Designing a nanobody against a barrier-to-autointegration factor-like protein

The starting design is a 114-residue nanobody whose three binding loops, CDR1 to CDR3, rest on a largely helical, hydrophobic surface of its target, a barrier-to-autointegration factor-like protein from Cololabis saira. All structures and binding effects here are computed, not measured.

Target: MADDTKKHRAFVAELMWSKPVTALPGIGEKKLGKNLRTQGFTRASAVLGHFVQMGRDPEKFKKWLKDDIRAKIHQADLCTRALVEWCDAFL

Starting design: QVQLVESGGGLVQAEGSLRLSCLVSGDISGAIAMGWYRQAPGKQREFVARIFPKGITEYADSVRGRFTISKDNSKKTLYLQMGSLQPEDTAVYYCRLESLYDYWGQGTQVTVSS

Computed backbone of the complex, before any changes:
């Protein structure tokens, strides 16, 4: 709860926006951060851009996180929820 | 794809004002944010200002209150109004469009003399 709120506020900040994918809620350095980088995603904003390009479809994006990035259901939910909330606020 | 062309840079005296423009062309349907960054000689490129599609803005602390970012969607143009300029604002200013892909302009030089 507090970690999600802190990461959420940090995600919308400029410093966090330019930071690596581990700035995304649910995305840690050891597994998912490495998997994202292996797929060519180095910036948190690039992952957000991918979500937007997928039509901002939460189920499509969660499936991609689980199937391709190997996120667990909870991790995919955390990340996707943050991106949906961000898009609702800023797009 | 997407092209960004900055203009409006130049030489200006301290306490002066300058307006930068960034003309955007190409498909911007995936854009998440647009912004301005700057790089002084020998320094890392740093964030200056960002604007989101809904119009929310963010500024670096060093320029807050002096610079204003804005956009005109009909002209596909991003602006940076710079006021109360100081020699420390001297840098090459870059326009950036953030999306799945990261697009940068070539930069425009701003020089503030004392």
């Amino acid at each position: 709860m507090a970690d999600d709120t802190k990461k959420h506020r940090a995600f919308v900040a400029e410093l966090m926006w330019s930071k690596p994918v581990t700035a995304l809620p649910g995305i840690g350095e050891k597994k998912l951060g490495k998997n994202l980088r292996t797929q060519g995603f180095t910036r948190a904003s690039a992952v957000l851009g991918h979500f937007v390009q997928m039509g901002r479809d939460p189920e499509k994006f969660k499936k991609w996180l689980k199937d391709d990035i190997r996120a667990k259901i909870h991790q995919a939910d955390l990340c996707t929820r943050a991106l949906v909330e961000w898009c609702d606020a800023f797009l | 794809q997407v092209q960004l062309v900055e203009s409006g840079g130049g030489l200006v005296q301290a306490e002066g004002s300058l307006r930068l423009s960034c003309l955007v062309s190409g498909d911007i349907s995936g854009a998440i944010a647009m912004g301005w960054y700057r790089q002084a000689p020998g320094k890392q490129r740093e964030f200056v200002a960002r604007i989101f599609p809904k119009g929310i803005t963010e500024y670096a602390d060093s320029v807050r209150g002096r610079f204003t970012i804005s956009k005109d969607n009909s002209k596909k143009t991003l602006y940076l109004q710079m006021g109360s300029l100081q020699p420390e604002d001297t840098a090459v200013y870059y326009c950036r469009l953030e999306s799945l892909y990261d697009y940068w302009g070539q930069g425009t030089q701003v020089t503030v003399s004392s």

Numbering is sequential along each chain and follows no antibody scheme. The binder's CDR1 places Ile32 beside the target's Trp17, CDR2 covers the target's C-terminal Phe90 and Leu91, and CDR3 reaches the target's Ser45, Gly49 and His50. Substitutions are always in the binder, and each trial is compared with the parent, the best design so far.

Trial 1. Ile32 lies against the target's Trp17, Leu48, Gly49 and Trp86, and Phe52 against its Trp86 and Phe90. Glu98 touches target Trp17 and hydrogen-bonds to target Ser45. Do Ile32Val, Phe52Met and Glu98Asp enhance binding?

Prediction: No, binding is diminished. The variant has no reliable modelled placement. Valine and aspartate are each a carbon shorter than the residues they replace and may fall short of their partners.

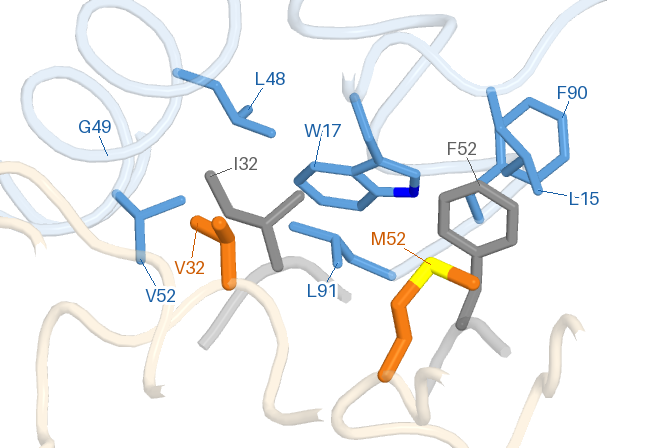
Ile32Val and Phe52Met near target Trp17, Leu48 and Phe90, with old side chains gray, new ones orange and target residues blue. Throughout, dashed lines are the polar contacts of just the one model drawn; only those that persist from model to model count as bonds in the text.

Trial 2. Arg50 rests on the target's Trp17, Ser99 skims its helix around Ser45, and Leu100 meets its Phe41, Gly49 and His50. Should a variant with Arg50Gly, Ser99Asn and Leu100Ser bind worse than the parent?

Prediction: Yes, far worse. How it would dock is uncertain. Glycine and serine probably leave too little side chain to cover two separate patches.

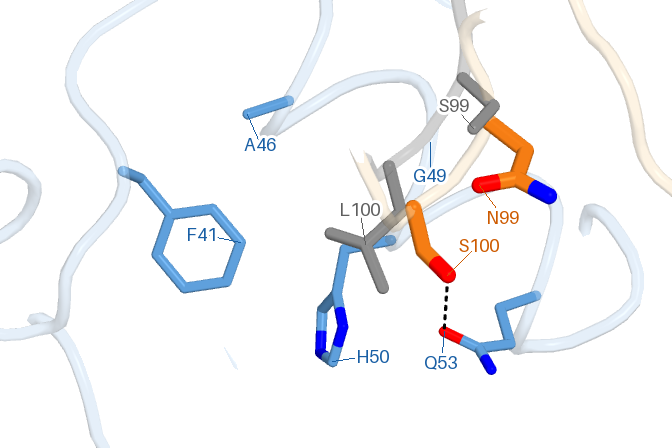
Leu100Ser and Ser99Asn beside target Phe41, Gly49 and His50.

Trial 3. Arg50 contacts target Trp17, while Tyr101 only brushes target Arg43. How does the binder fare with Arg50Ser and Tyr101Gly?

Prediction: It probably underperforms the parent. No dependable complex emerges. Losing arginine's long contact with the tryptophan could explain both this trial and the previous one, although glycine may also loosen CDR3.

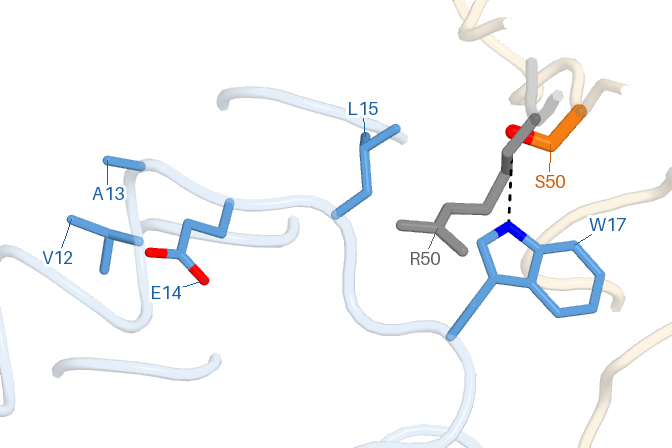
Arg50Ser near target Leu15 and Trp17.

Trial 4. Pro53 sits against target Leu91, Glu58 grazes target Glu14, and Leu100 covers target Phe41, Gly49 and His50. Are Pro53Arg, Glu58Asn and Leu100Tyr together harmful or helpful to the complex?

Prediction: Very harmful. The binding arrangement is unresolved, so contacts cannot identify the cause. One possibility is that CDR2 needs proline's rigid, nonpolar ring beside the leucine.

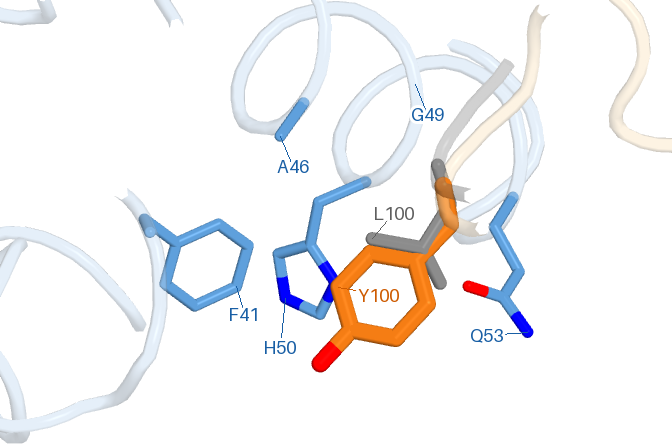
Leu100Tyr beside target Phe41, His50 and Gln53.

Trial 5. Ile32 nestles among the target's Trp17, Leu48, Gly49 and Trp86, and Leu100 also touches that Gly49. Is combining Ile32Arg with Leu100Val a neutral change?

Prediction: No, it is strongly detrimental. The model cannot position the binder with confidence. Burying arginine's charge among hydrophobic groups is likely costly, and valine offers less reach than leucine.

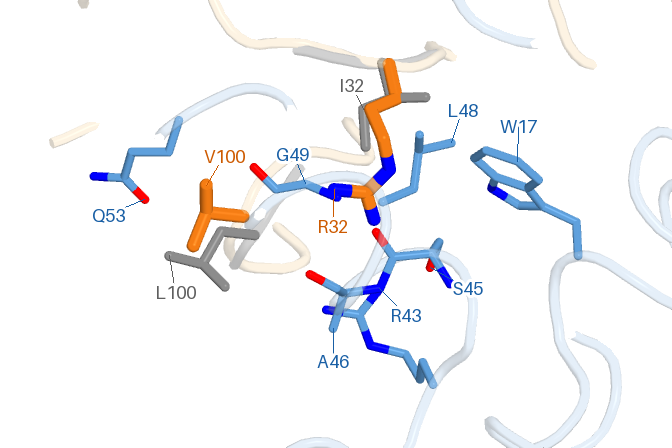
Ile32Arg and Leu100Val laid onto the parent's pose, near target Trp17, Leu48 and Gly49.

Trial 6. Ile56 touches target Phe90, Glu58 lies just within reach of target Glu14, and Glu98 meets target Trp17 and Ser45. Do Ile56Pro, Glu58Asn and Glu98Val compromise recognition?

Prediction: Yes, recognition is compromised. There is no trustworthy structure to inspect. Valine cannot make glutamate's side-chain hydrogen bond, and proline may distort CDR2.

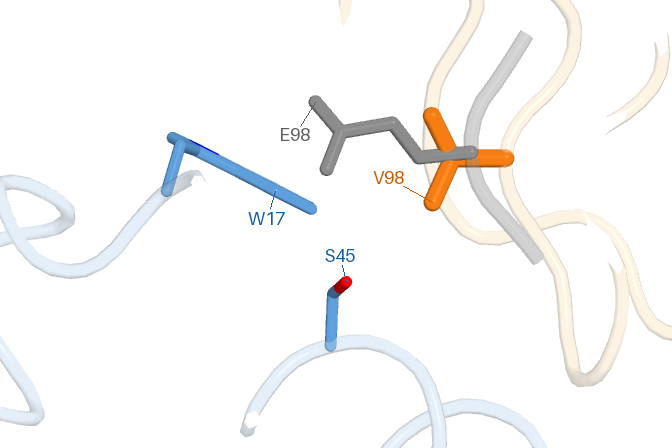
Glu98Val beside target Trp17 and Ser45.

Trial 7. Ile32 contacts the target's Trp17, Leu48, Gly49 and Trp86, and Leu100 its Phe41, Gly49 and His50. Is binding enhanced by Ile32Leu with Leu100Tyr?

Prediction: Yes, it is enhanced, and this variant becomes the parent. Leu32 trades target Trp86 for target Val52, while Tyr100 keeps the old contacts and adds target Gln53. Broader coverage of this helix seems to outweigh Glu98 losing its hydrogen bond to target Ser45. Leu100Tyr was also in trial 4, so that loss more likely reflects its companions.

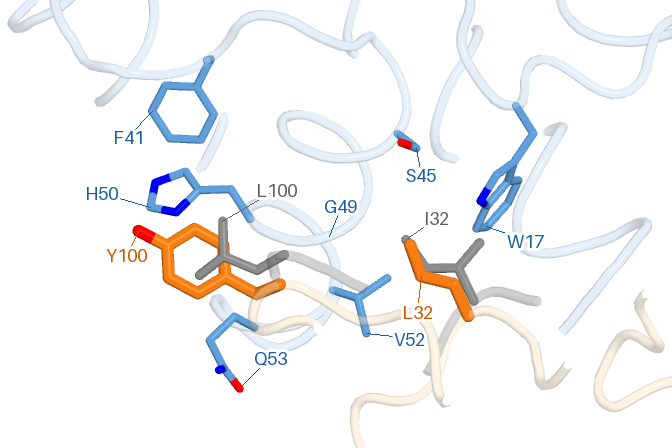
Ile32Leu and Leu100Tyr near target Trp17, Gly49, Val52 and Gln53.

Trial 8. Met34 has no lasting contact with the target. Phe52 now lies against the target's Leu15, Trp17, Trp86 and Phe90, and Ile56 against the same Phe90. Should Met34Leu, Phe52Leu and Ile56Ser make binding worse?

Prediction: No, it should be far better, and all three are carried forward. Leu52 and Ser56 keep their predecessors' partners, Leu34 stays out of contact, and Tyr100 loses target Phe41. These contacts do not explain the gain, though smaller side chains may let CDR2 settle more comfortably.

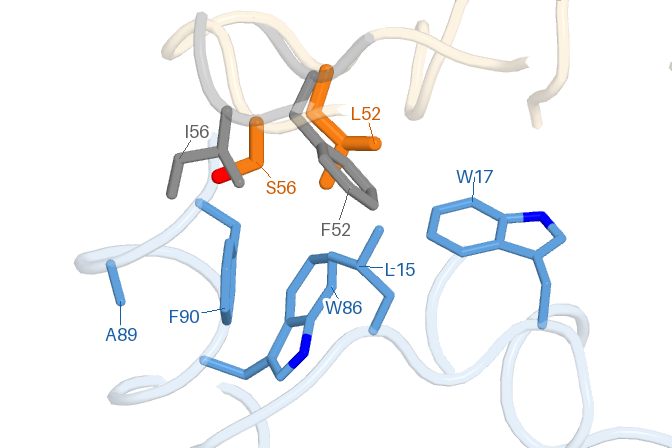
Phe52Leu and Ile56Ser near target Leu15, Trp17, Trp86 and Phe90.

Trial 9. Tyr100 spans the target's Gly49, His50 and Gln53, and Tyr101 now hydrogen-bonds to that Gln53. How do Tyr100His and Tyr101Phe affect the binder?

Prediction: It probably falls behind the parent. His100 touches and hydrogen-bonds to target Gln53 but gives up the other two partners. Phe101, lacking a hydroxyl, has no persistent contact. Reduced coverage of the helix is a plausible cause.

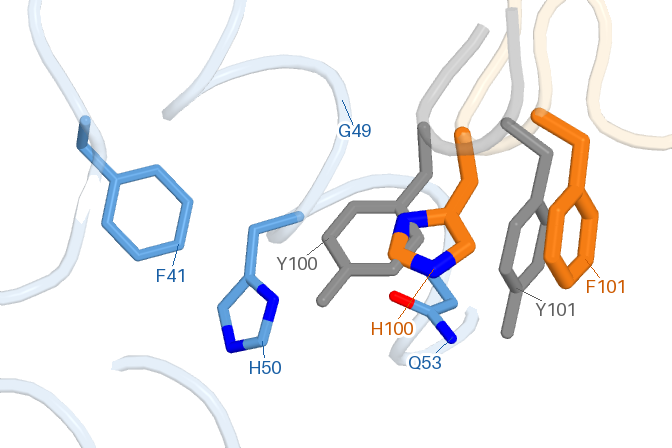
Tyr100His and Tyr101Phe beside target Gly49, His50 and Gln53.

Trial 10. Leu32 sits among the target's Trp17, Leu48, Gly49 and Val52, Glu58 now touches its Leu15, and Tyr100 lies along its helix at Gly49. Do Leu32Arg, Glu58Arg and Tyr100Arg harm or help the complex?

Prediction: They harm it greatly. No convincing docking is found. Three bulky positive groups probably suit this largely nonpolar surface poorly, and the arginine at position 32 echoes trial 5.

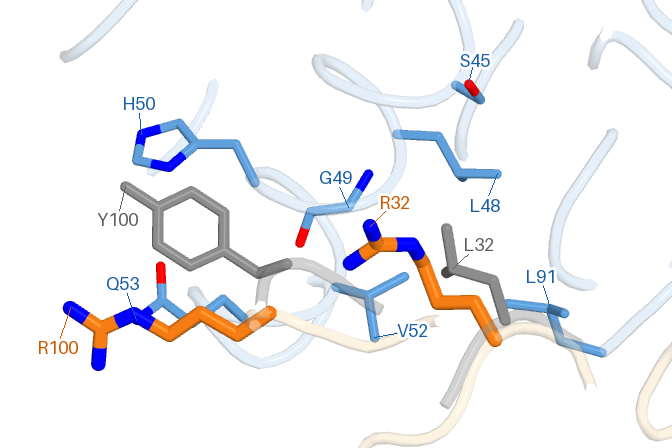
Leu32Arg and Tyr100Arg laid onto the parent's pose, near target Leu48, Gly49, Val52 and Gln53.

Trial 11. Leu52 meets the target's Leu15, Trp17, Trp86 and Phe90. Glu58 shares that Leu15, and Glu98 now both touches and hydrogen-bonds to target Trp17. Are Leu52Phe, Glu58Asn and Glu98Asp neutral for binding?

Prediction: No, they are severely detrimental. Phe52 and Asn58 both lose target Leu15, and Asp98 touches target Trp17 without the hydrogen bond. Tyr100 regains target Phe41, but this apparently cannot offset the looser hold around the tryptophan.

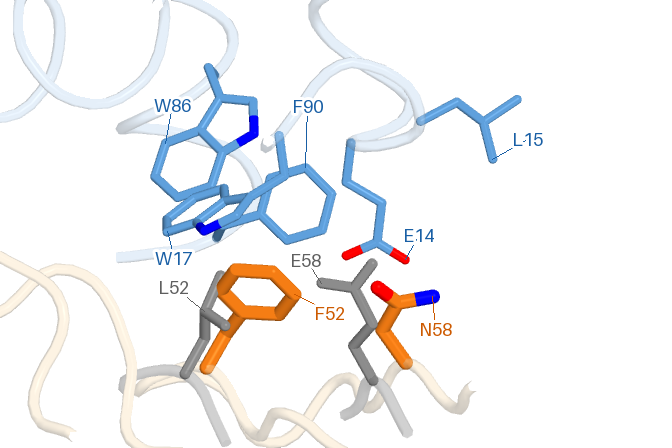
Leu52Phe and Glu58Asn near target Leu15, Trp17 and Phe90.

Trial 12. Gly30 hardly reaches the target's Val52, Leu52 contacts its Leu15, Trp17, Trp86 and Phe90, and Tyr101 hydrogen-bonds to its Gln53. Is recognition compromised by Gly30Tyr, Leu52Val and Tyr101Arg?

Prediction: No, recognition improves, making this the new parent. Tyr30 lays its ring against target Val52 and Gln53. The binder's Val52 loses only target Trp86, and Arg101 makes no stable contact. Glu58 also loses target Leu15, and Tyr100 target His50. The added ring may repay these losses, though no variant tests it alone.

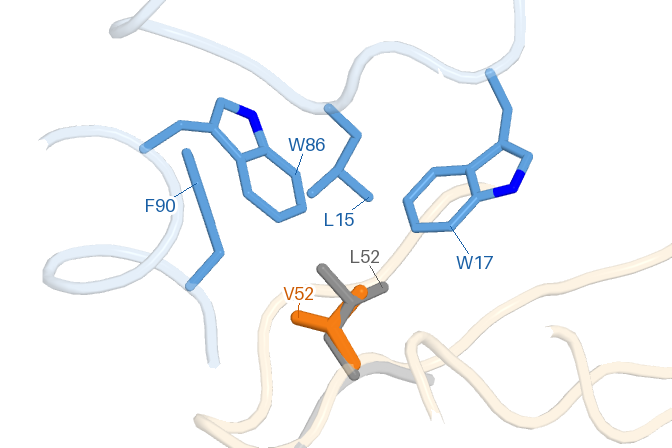
Leu52Val among target Leu15, Trp17, Trp86 and Phe90.

Trial 13. Leu32 touches the target's Trp17, Leu48, Gly49 and Val52, while Ser56 rests on its Phe90. Do Leu32Val and Ser56Leu enhance binding?

Prediction: No, they diminish it. Val32 exchanges target Gly49 for Leu91, and both Leu56 and Glu58 reach target Leu15. Extra contacts therefore need not help. Valine may fill the space against the helix less well, or leucine may crowd CDR2.

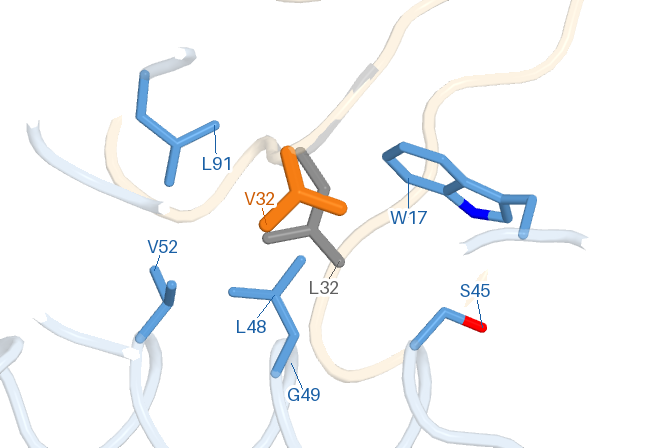
Leu32Val near target Trp17, Leu48, Gly49 and Leu91.

Trial 14. Tyr30 covers target Val52 and Gln53. The binder's Val52 sits among target Leu15, Trp17 and Phe90, and Thr57 skims that Leu15. Should Tyr30His, Val52Glu and Thr57Gln leave it binding worse than the parent?

Prediction: Yes, much worse. Its position on the target becomes uncertain. The likeliest reason is glutamate's charge entering a hydrophobic hollow, although histidine also provides a smaller ring.

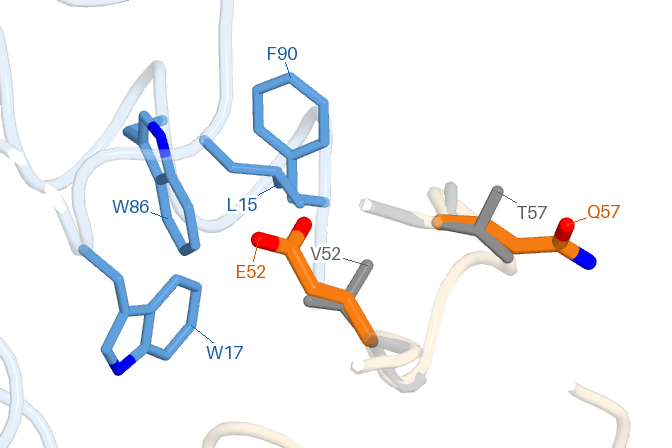
Val52Glu and Thr57Gln laid onto the parent's pose, near target Leu15, Trp17 and Phe90.

Trial 15. Tyr30 contacts the target's Val52 and Gln53, binder Val52 the target's Leu15, Trp17 and Phe90, and Tyr100 the target's Gly49 and Gln53. How does a variant with Tyr30Trp, Val52Leu and Tyr100Phe compare?

Prediction: It probably trails the parent by a wide margin. Trp30 merely grazes target Val52, and Phe100 keeps only target Gln53. Leu52 recovers target Trp86, and Glu58 target Leu15. Since Leu52 served well earlier, the replaced tyrosines are the stronger suspects.

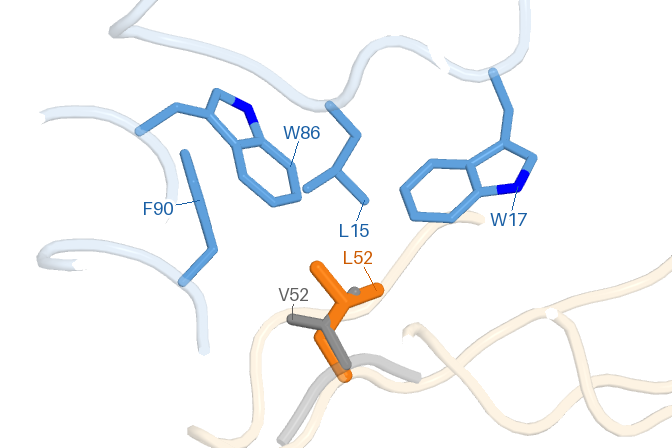
Val52Leu among target Leu15, Trp17, Trp86 and Phe90.

Trial 16. Pro53 touches target Leu91. Lys54 lies against target Phe90 and Leu91 and hydrogen-bonds to the backbone of target Asp88, while its own backbone bonds to that of Phe90. Glu58 brushes target Leu15 and Trp17. Are Pro53Asp, Lys54Arg and Glu58His harmful or helpful?

Prediction: Very harmful. The modelled docking is unreliable. Replacing proline with a charged residue may disturb the turn that aligns those hydrogen bonds.

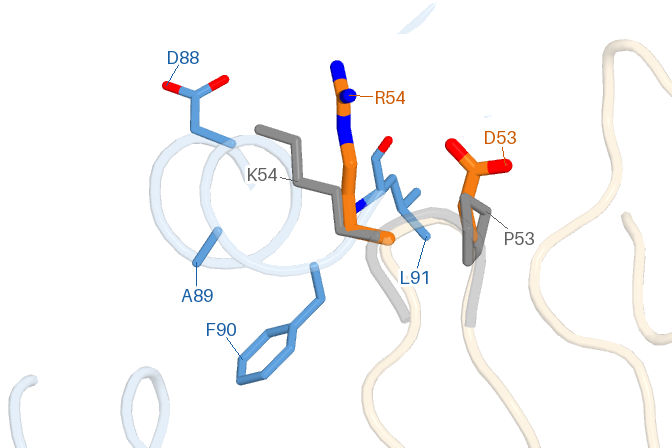
Lys54Arg and Pro53Asp laid onto the parent's pose, beside target Asp88, Phe90 and Leu91.

Trial 17. Leu32 and the binder's Val52 flank target Trp17, and Pro53 meets target Leu91. Is the combination of Leu32Ile, Val52Tyr and Pro53Arg neutral?

Prediction: No, it is highly detrimental. No clear binding arrangement remains. Tyrosine may be too large and polar for valine's hollow, and this variant again lacks the proline.

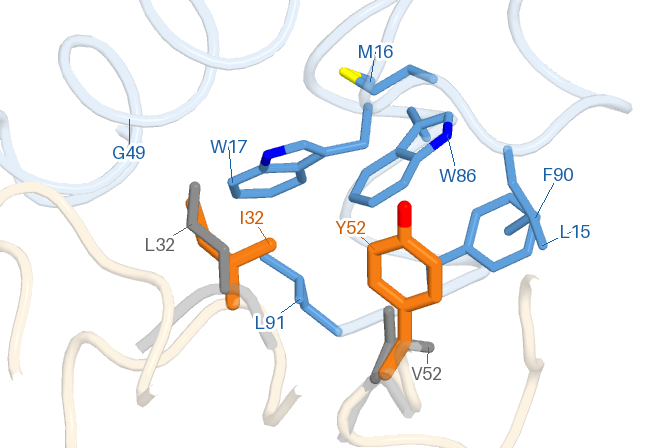
Leu32Ile and Val52Tyr near target Leu15, Trp17, Gly49 and Phe90.

The best design is the one from trial 12, predicted to bind far better than the start and with a confidently modelled interface. It carries Gly30Tyr, Ile32Leu, Met34Leu, Phe52Val, Ile56Ser, Leu100Tyr and Tyr101Arg.

Final design: QVQLVESGGGLVQAEGSLRLSCLVSGDISYALALGWYRQAPGKQREFVARIVPKGSTEYADSVRGRFTISKDNSKKTLYLQMGSLQPEDTAVYYCRLESYRDYWGQGTQVTVSS

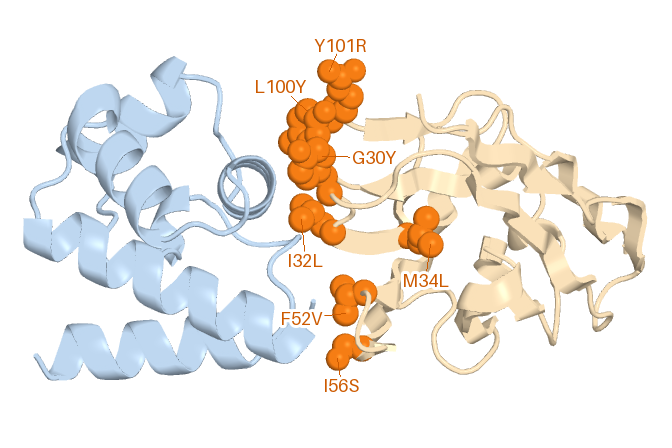
The final complex, with the target pale blue, the binder pale orange and side chains that differ from the start as orange spheres.

What does this target want from a binder? The predictions favor enclosing its Trp17 with leucine at binder position 32 and valine or leucine at 52, supported by Ala33, Arg50 and a Glu98 long enough to hydrogen-bond. Along the target helix bearing Gly49, Val52 and Gln53, they favor tyrosines at binder positions 30 and 100. At the target's C-terminus, they favor keeping the binder's Pro53 and Lys54, with a small serine at 56. Binder positions 34 and 101 end without steady target contacts.

The predictions argue against charge at binder positions 32, 52 and 53, a large ring at 52, and shorter side chains at 50 and 98. Every variant replacing the binder's Glu58 also fares worse, despite its light contact. Because substitutions always come in groups, these preferences are inferences from combinations.